Engineer: The target is a DUF433 domain-containing protein from a Chloroflexota bacterium.

Target sequence: MGGPTGHPYIIRNSRMHHGEPTIDGSSITVRTVIERTRLGDTPEQIVEAYPVLTLAQVHDALAYYYDHPGEIEEYIQENREALWRMKQQLDTVVIATLHP

Starting minibinder: QNSFSLSDIPEEDEEEVIRELLDFARKNGYFDGLSPEEIERRSKLYRNVFRFFRKNGPDIDDLEALLPEVAGNPLAAIAIRPIIPFLRSLASR

Backbone model:
Amino acid sequence: MGGPTGHPYIIRNSRMHHGEPTIDGSSITVRTVIERTRLGDTPEQIVEAYPVLTLAQVHDALAYYYDHPGEIEEYIQENREALWRMKQQLDTVVIATLHP
Amino acid sequence: QNSFSLSDIPEEDEEEVIRELLDFARKNGYFDGLSPEEIERRSKLYRNVFRFFRKNGPDIDDLEALLPEVAGNPLAAIAIRPIIPFLRSLASR
């Protein structure tokens, strides 16, 4: 099934999301589930947004977070920083394309 | 079901996928009202931004999170606008 996380639906795979804990059979990370929950989504609304998931899987991701909150908070922070850097690089690509 | 990642698009297929993106943009009105010269500039923008994203590897959810971060840059927002629904179309195949 998944990797050895102690959570039946949560795996780690170095080829996916830089090894972030991920719901097995999907590309949806525990981080994504936590971020959507913080925006006010219920587990049911998360399944509606990602129909590949079951409620059991979403609840297991939440349980993983409560067992490993520091780890997931670090991934949240790292992703924000990566998006900020990507925005700076994207602005450069746009300028170079339109003002050669 | 396995999810879609931009890394699933091999580099050797990149130009064909870009042609599909441009066809998607044309069919969905993203070139409406533009002169031929403006269409060429916009196509170059979509092409280069797509290449940037394929090489840098965001998934679709990360791209959607990026969109509000570029809202103050209308040209970057314009560049991303057709790419997200196009990628969701690919992911559904």

Analyst: Every structure and outcome here is a computed prediction, with no experiment to confirm it.

Engineer: What does F53->I do in the binder's second helix?

Analyst: It ranks about the same, so the starting sequence remains the working design. F53 rests against the target's M86 and L90, while the smaller isoleucine makes no lasting contact. The ring seems dispensable here.

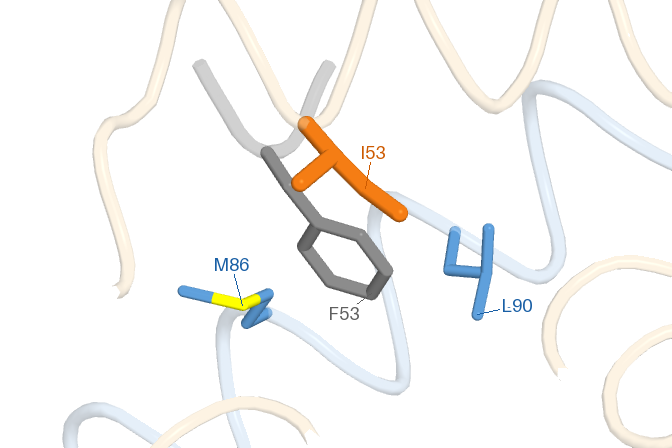
F53->I beside target M86 and L90, with the old side chain gray, the new one orange and target residues blue. Here and below, any dashes link polar atoms that lie close in one sampled model; the discussion ignores those that don't recur across predictions.

Engineer: How about N2->H/A65->W, in the opening loop and helix 3?

Analyst: The pair is computed to be neutral and is not kept. H2 only grazes the target's G25 and S27. Where A65 just reaches target L83, tryptophan lies against E35, L39, R80 and L83 and hydrogen-bonds to E35. Binder E64 also gains a salt bridge to target R36. The contacts don't explain why these additions bring no benefit.

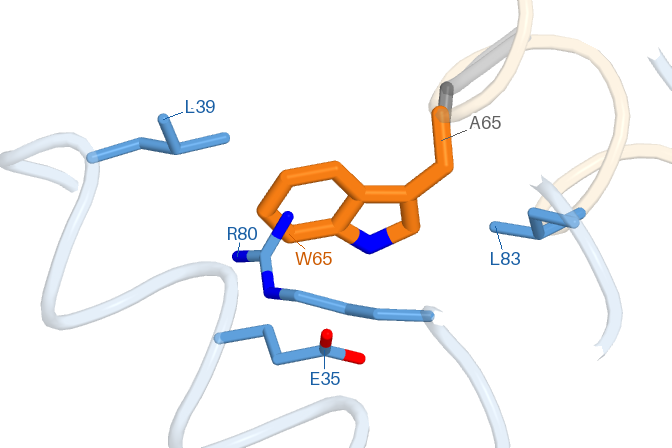
A65->W with target E35, L39, R80 and L83.

Engineer: And V49->Y/N73->D?

Analyst: That ranks worse. V49 in helix 2 sits against target L90, and N73, in a binder loop, hydrogen-bonds to target D91. The variant has no reliable placement. Tyrosine may crowd the interface, or aspartate may repel D91, but the trial cannot separate them.

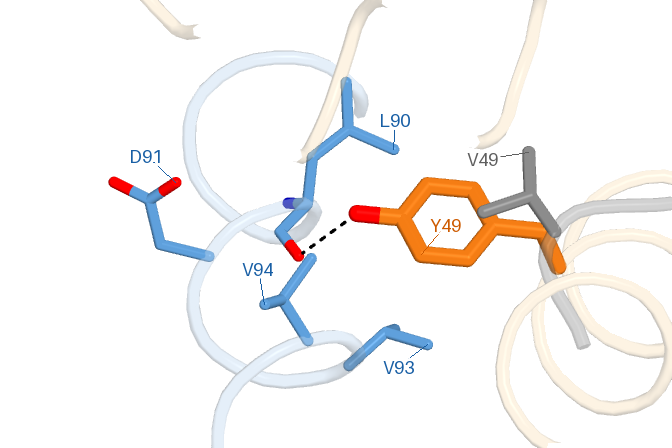
V49->Y with target L90, D91, V93 and V94.

Engineer: What happens with F53->D/D62->Y?

Analyst: The result is computed to be unfavorable, and the binder's position becomes uncertain. Isoleucine is tolerated at 53, so putting a charge beside the target's nonpolar M86 and L90 may matter more than losing the ring. Tyrosine could also be too bulky in helix 3, where D62 skims target R31, N79 and L83.

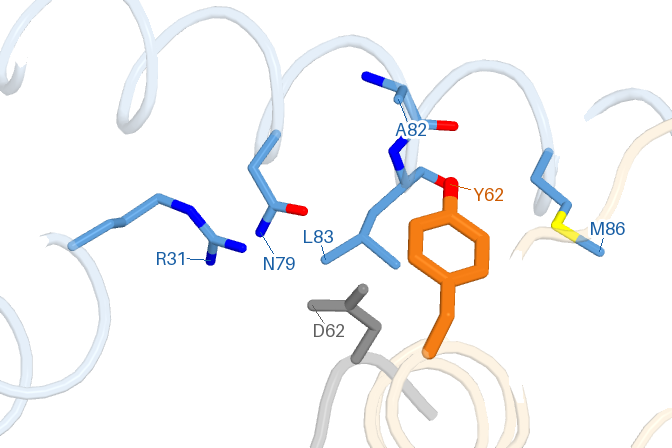
D62->Y with target R31, N79, L83 and M86.

Engineer: Where does N48->H/V49->R land?

Analyst: It ranks worse, with no trustworthy arrangement of the two chains. These helix 2 neighbors originally supply a hydrogen bond to target T97 and packing against L90. Histidine may disturb the former, and arginine would bring a long, charged side chain to the latter.

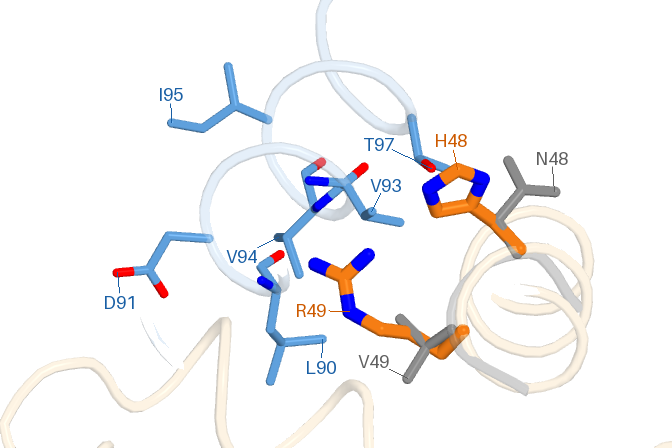
N48->H/V49->R laid onto the earlier design's pose, near target L90, V93, V94 and T97.

Engineer: What about V49->T alone?

Analyst: The ranking is essentially unchanged, and valine stays. Threonine makes only glancing contact with target L90 and V93. It is polar but shaped like valine, which suggests that compact size matters at 49, although the larger replacements appear only alongside other changes.

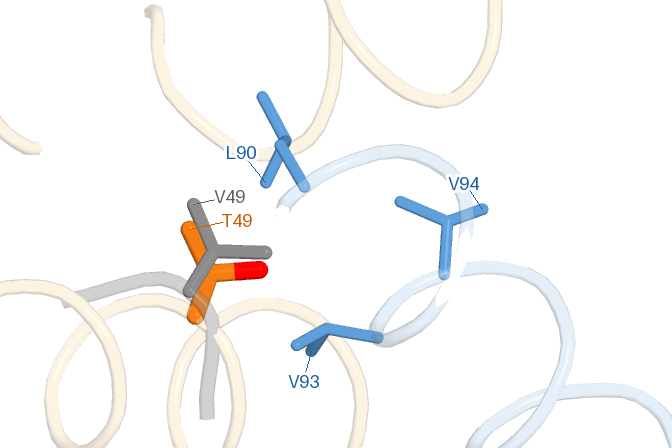
V49->T with target L90, V93 and V94.

Engineer: How does L45->K/F52->G fare?

Analyst: It is computed to be unfavorable. Along binder helix 2, L45 covers the target's V94, T97 and L98, and F52 covers M86, Q89, L90 and V93. The variant cannot be placed with confidence. Lysine adds charge at a largely nonpolar surface, while glycine removes a side chain and tends to loosen helices. Either could be responsible.

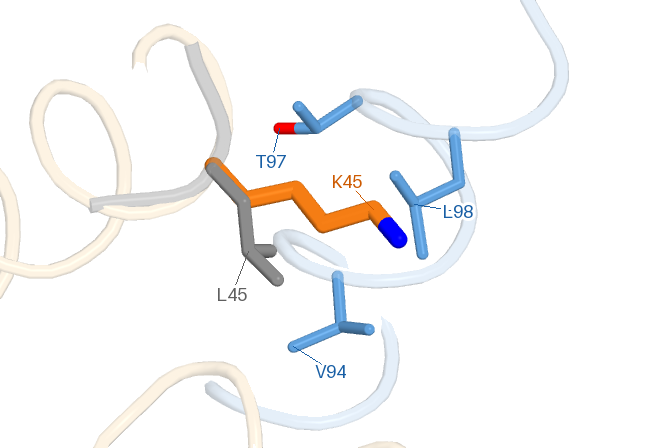
L45->K laid onto the earlier design's pose, beside target V94, T97 and L98.

Engineer: And D61->K/N73->R?

Analyst: This pair ranks worse and yields no dependable pose. D61 in helix 3 has no stable target contact to lose, whereas N73 has its hydrogen bond to target D91. Arginine could in principle pair with that aspartate, but may be too long for the spot. The lysine could equally contribute.

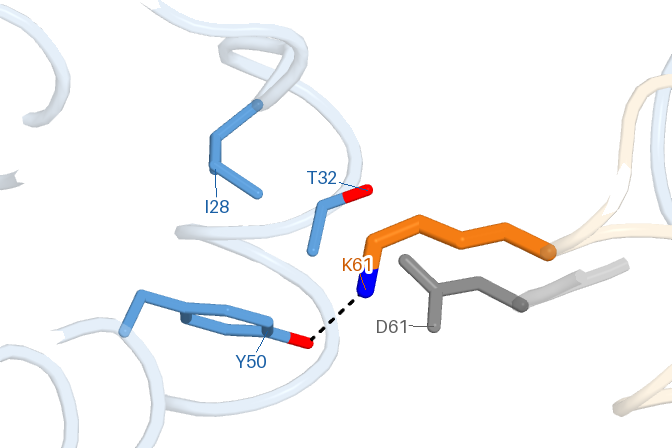
D61->K with target I28, T32 and Y50.

Engineer: What does N56->M do in helix 2?

Analyst: It ranks better and enters the working design. Both asparagine and methionine merely brush target Q89, so the contacts leave the gain unexplained. A flexible, nonpolar side chain might suit the neighborhood of target M86.

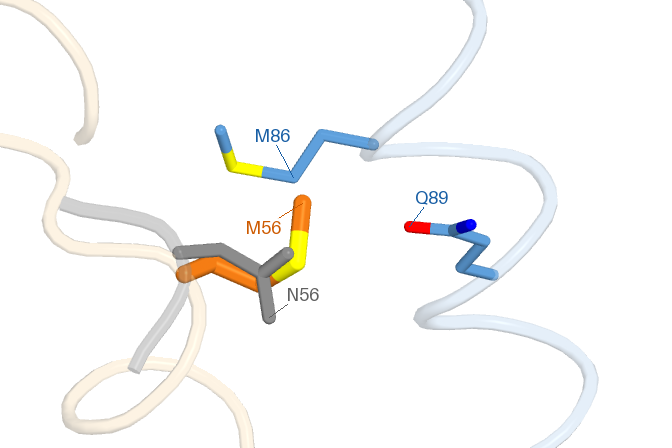
N56->M with target M86 and Q89.

Engineer: From there, what about F52->R/N73->G?

Analyst: That ranks far worse, and no convincing complex emerges. Arginine puts a charge where the phenyl ring meets target M86, L90 and V93. Glycine removes the side chain of the residue that bonds to target D91. Disturbing both sites at once may account for the size of the drop.

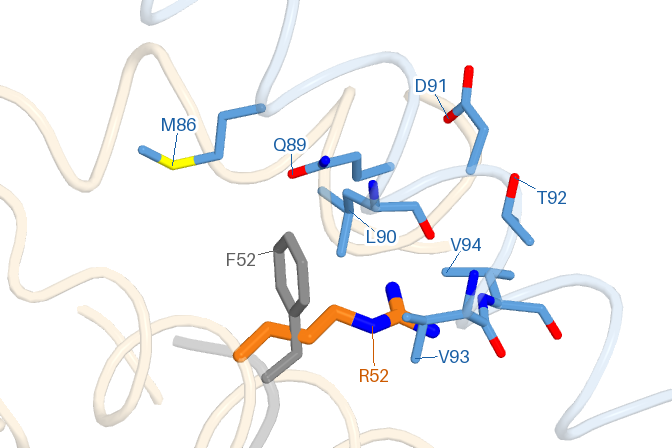
F52->R laid onto the earlier design's pose, near target M86, Q89, L90 and V93.

Engineer: And S3->D, in the opening loop?

Analyst: It comes out level with the working design, so serine stays. Either residue leans on target S27, and the added charge finds no salt bridge partner.

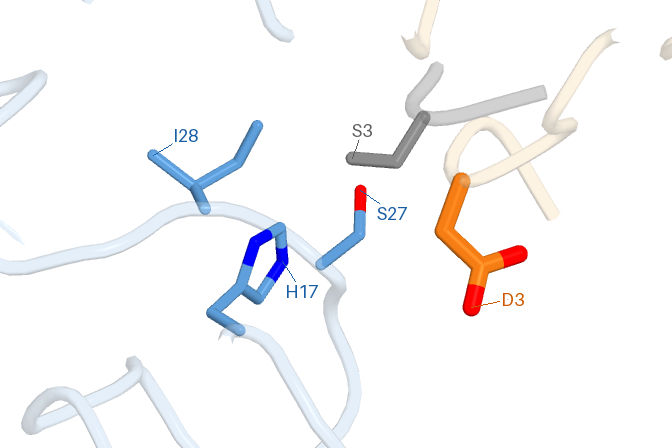
S3->D with target H17, S27 and I28.

Engineer: How does A65->E/L75->D fare?

Analyst: It is computed to be favorable, and both changes carry forward. In place of alanine's faint contact, E65 forms a salt bridge with target R31, hydrogen-bonds to N79 and settles against L83. In helix 4, D75 touches target L98 as leucine does, while binder D61 loses a contact with target Y50. Glutamate's reach and complementary charge offer the likeliest explanation, though neither change is tested alone.

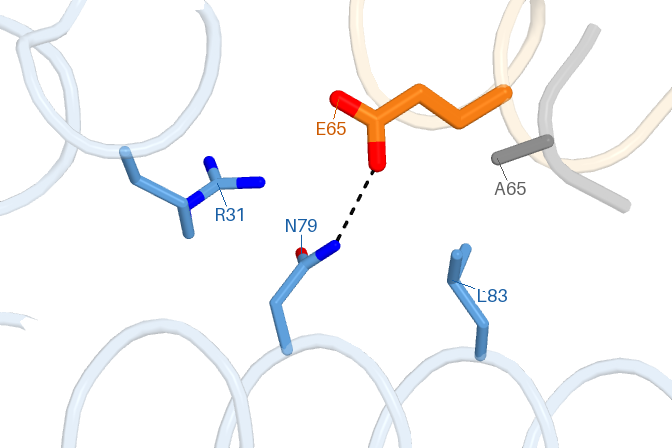
A65->E with target R31, N79 and L83.

Engineer: What about P58->L, in the loop between helices 2 and 3?

Analyst: It ranks about the same and is left out. Leucine takes over proline's contact with target M86, but binder F53 loses M86 and binder I80 loses target L90. The larger side chain seems to shift the packing without improving it.

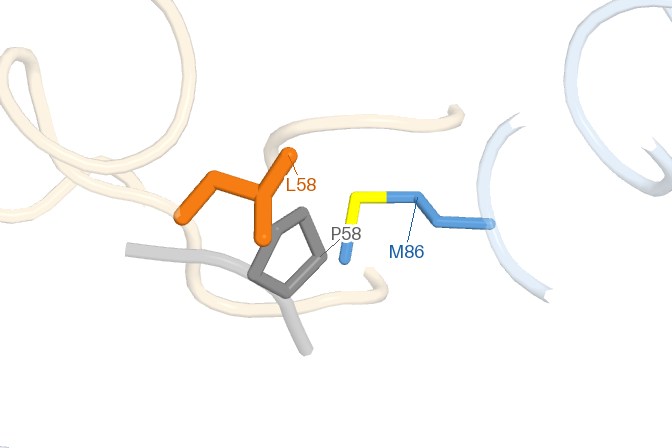
P58->L with target M86.

Engineer: And L66->K/D75->W?

Analyst: Together they are computed to be unfavorable. L66 in helix 3 spans target L83, M86 and K87, whereas lysine retains only L83, perhaps repelled by K87. W75 simply keeps the contact with target L98. Binder M56 and V70 pick up target M86, but P58 loses it, and E65 loses its hold on target N79 and L83. Disrupted packing around helix 3 is a plausible cause, though tryptophan may share the blame.

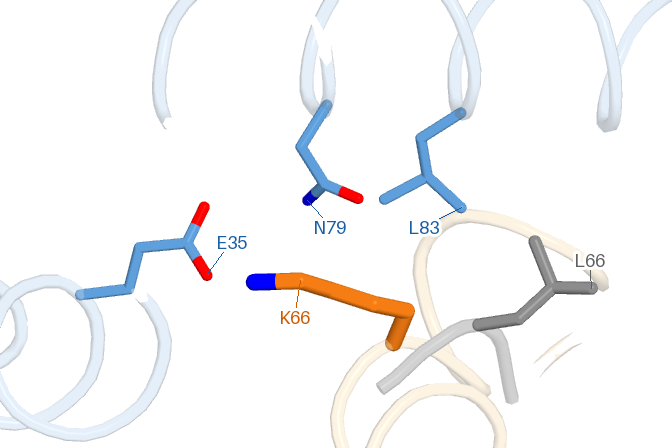
L66->K with the old binder laid onto the new pose, near target E35, N79 and L83.

Engineer: What comes of F52->T/P82->A?

Analyst: The pair ranks better and joins the working design. T52 gives up the ring's broad packing and only skims target Q89 and V93. Meanwhile, binder M56 and D62 gain contact with target M86, and V70 with target L90, so a smaller residue may let its neighbors settle closer. Binder position 82 has no steady contact either way, but replacing proline could stabilize helix 4. The credit cannot be divided.

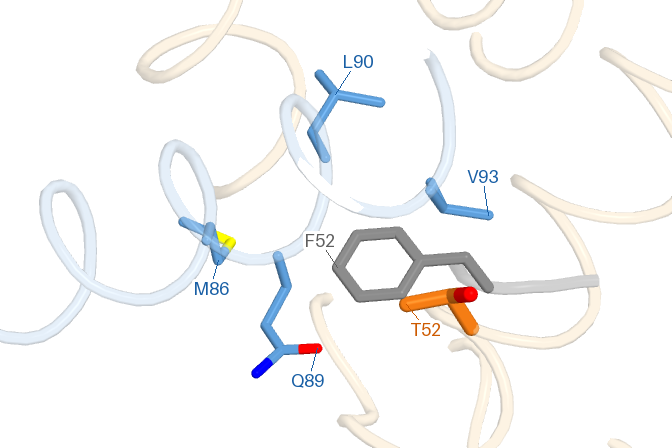
F52->T with target M86, Q89, L90 and V93.

Engineer: How about D61->N?

Analyst: It is computed to be neutral, and aspartate remains. In the current working design, D61 lies against target H17 and hydrogen-bonds to it. Asparagine does both too, suggesting that this contact doesn't need the charge.

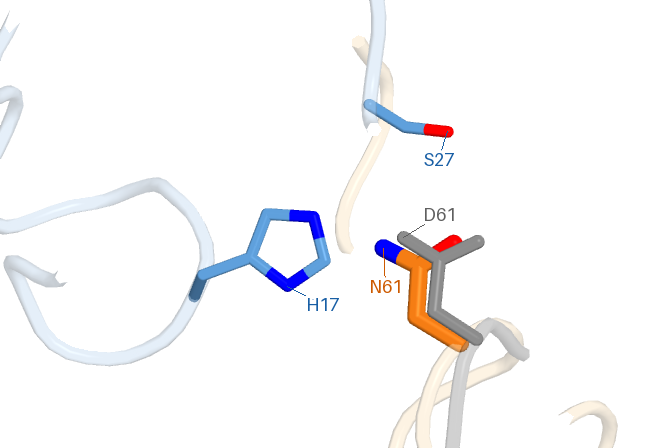
D61->N with target H17 and S27.

Engineer: Where does L45->Y/E65->Y land?

Analyst: It ranks far worse, leaving the binder without a reliable position. Tyrosine may be too large where L45 fits against target V94 and L98, and it cannot reproduce E65's salt bridge to target R31. Tryptophan is tolerated at 65 in an earlier background, so bulk alone is a weak explanation at that position.

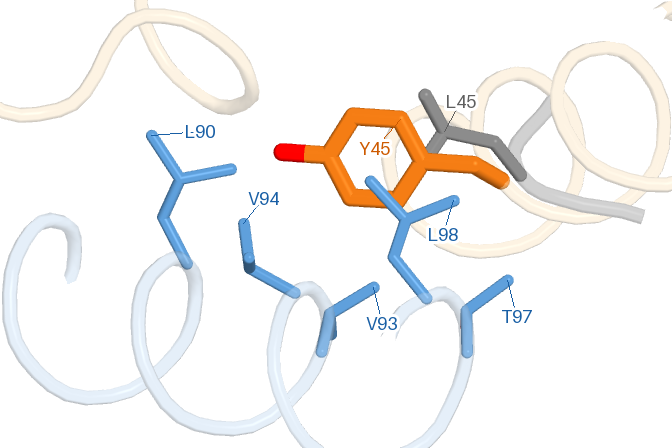
L45->Y with target L90, V93, V94, T97 and L98.

Engineer: And M56->N?

Analyst: The reversal ranks about the same, so methionine stays. M56 now stretches along target R85, M86 and Q89, and asparagine trades that packing for a hydrogen bond to Q89. The two may compensate, which suggests that methionine's earlier advantage depends on its surroundings.

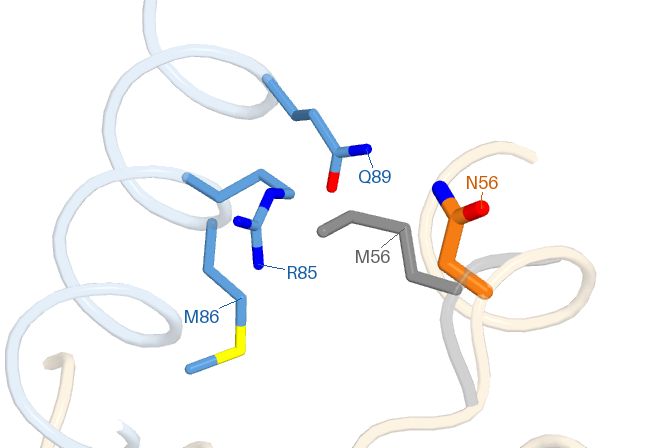
M56->N with target R85, M86 and Q89.

Engineer: Which design is best overall?

Analyst: The one carrying F52->T/N56->M/A65->E/L75->D/P82->A. It ranks far better than the start, and its interface is predicted with moderate confidence.

Final sequence: QNSFSLSDIPEEDEEEVIRELLDFARKNGYFDGLSPEEIERRSKLYRNVFRTFRKMGPDIDDLEELLPEVAGNPDAAIAIRAIIPFLRSLASR

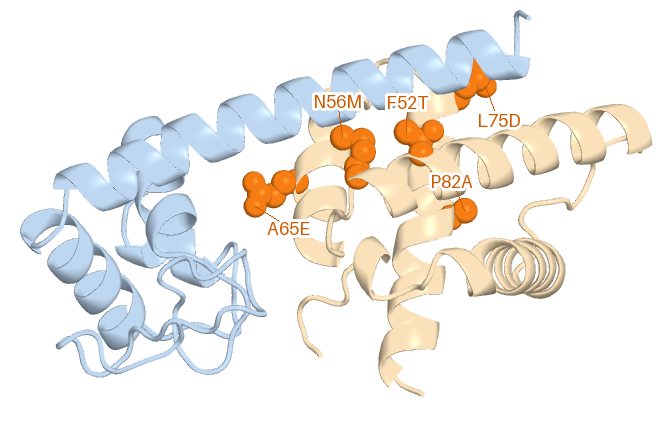
The final complex, with the target pale blue, the binder pale orange and side chains that differ from the start as orange spheres.

Engineer: What does this target want from a binder?

Analyst: The predictions favor nonpolar cover along the target helix bearing M86, L90, V94 and L98. Binder L45 meets V94 and L98, while V49, A76 and I80 gather around L90, and L66 and V70 cover the stretch from M86 to L90. Binder F53, M56 and P58 adjoin target M86, though each tolerates a substitute. Compact side chains suit binder position 49, and 52 needs no aromatic ring, at least alongside A82.

Around that core, they favor matched polar partners: binder E65 for target R31 and N79, N48 for target T97, N73 for target D91, and aspartate or asparagine at 61 for target H17.

They argue against new charges at binder positions 45, 49, 52, 53 and 66, tyrosine at 45 or 49, and replacing N73 or E65. Each of those warnings comes from paired changes, so the part played by any single residue remains an inference.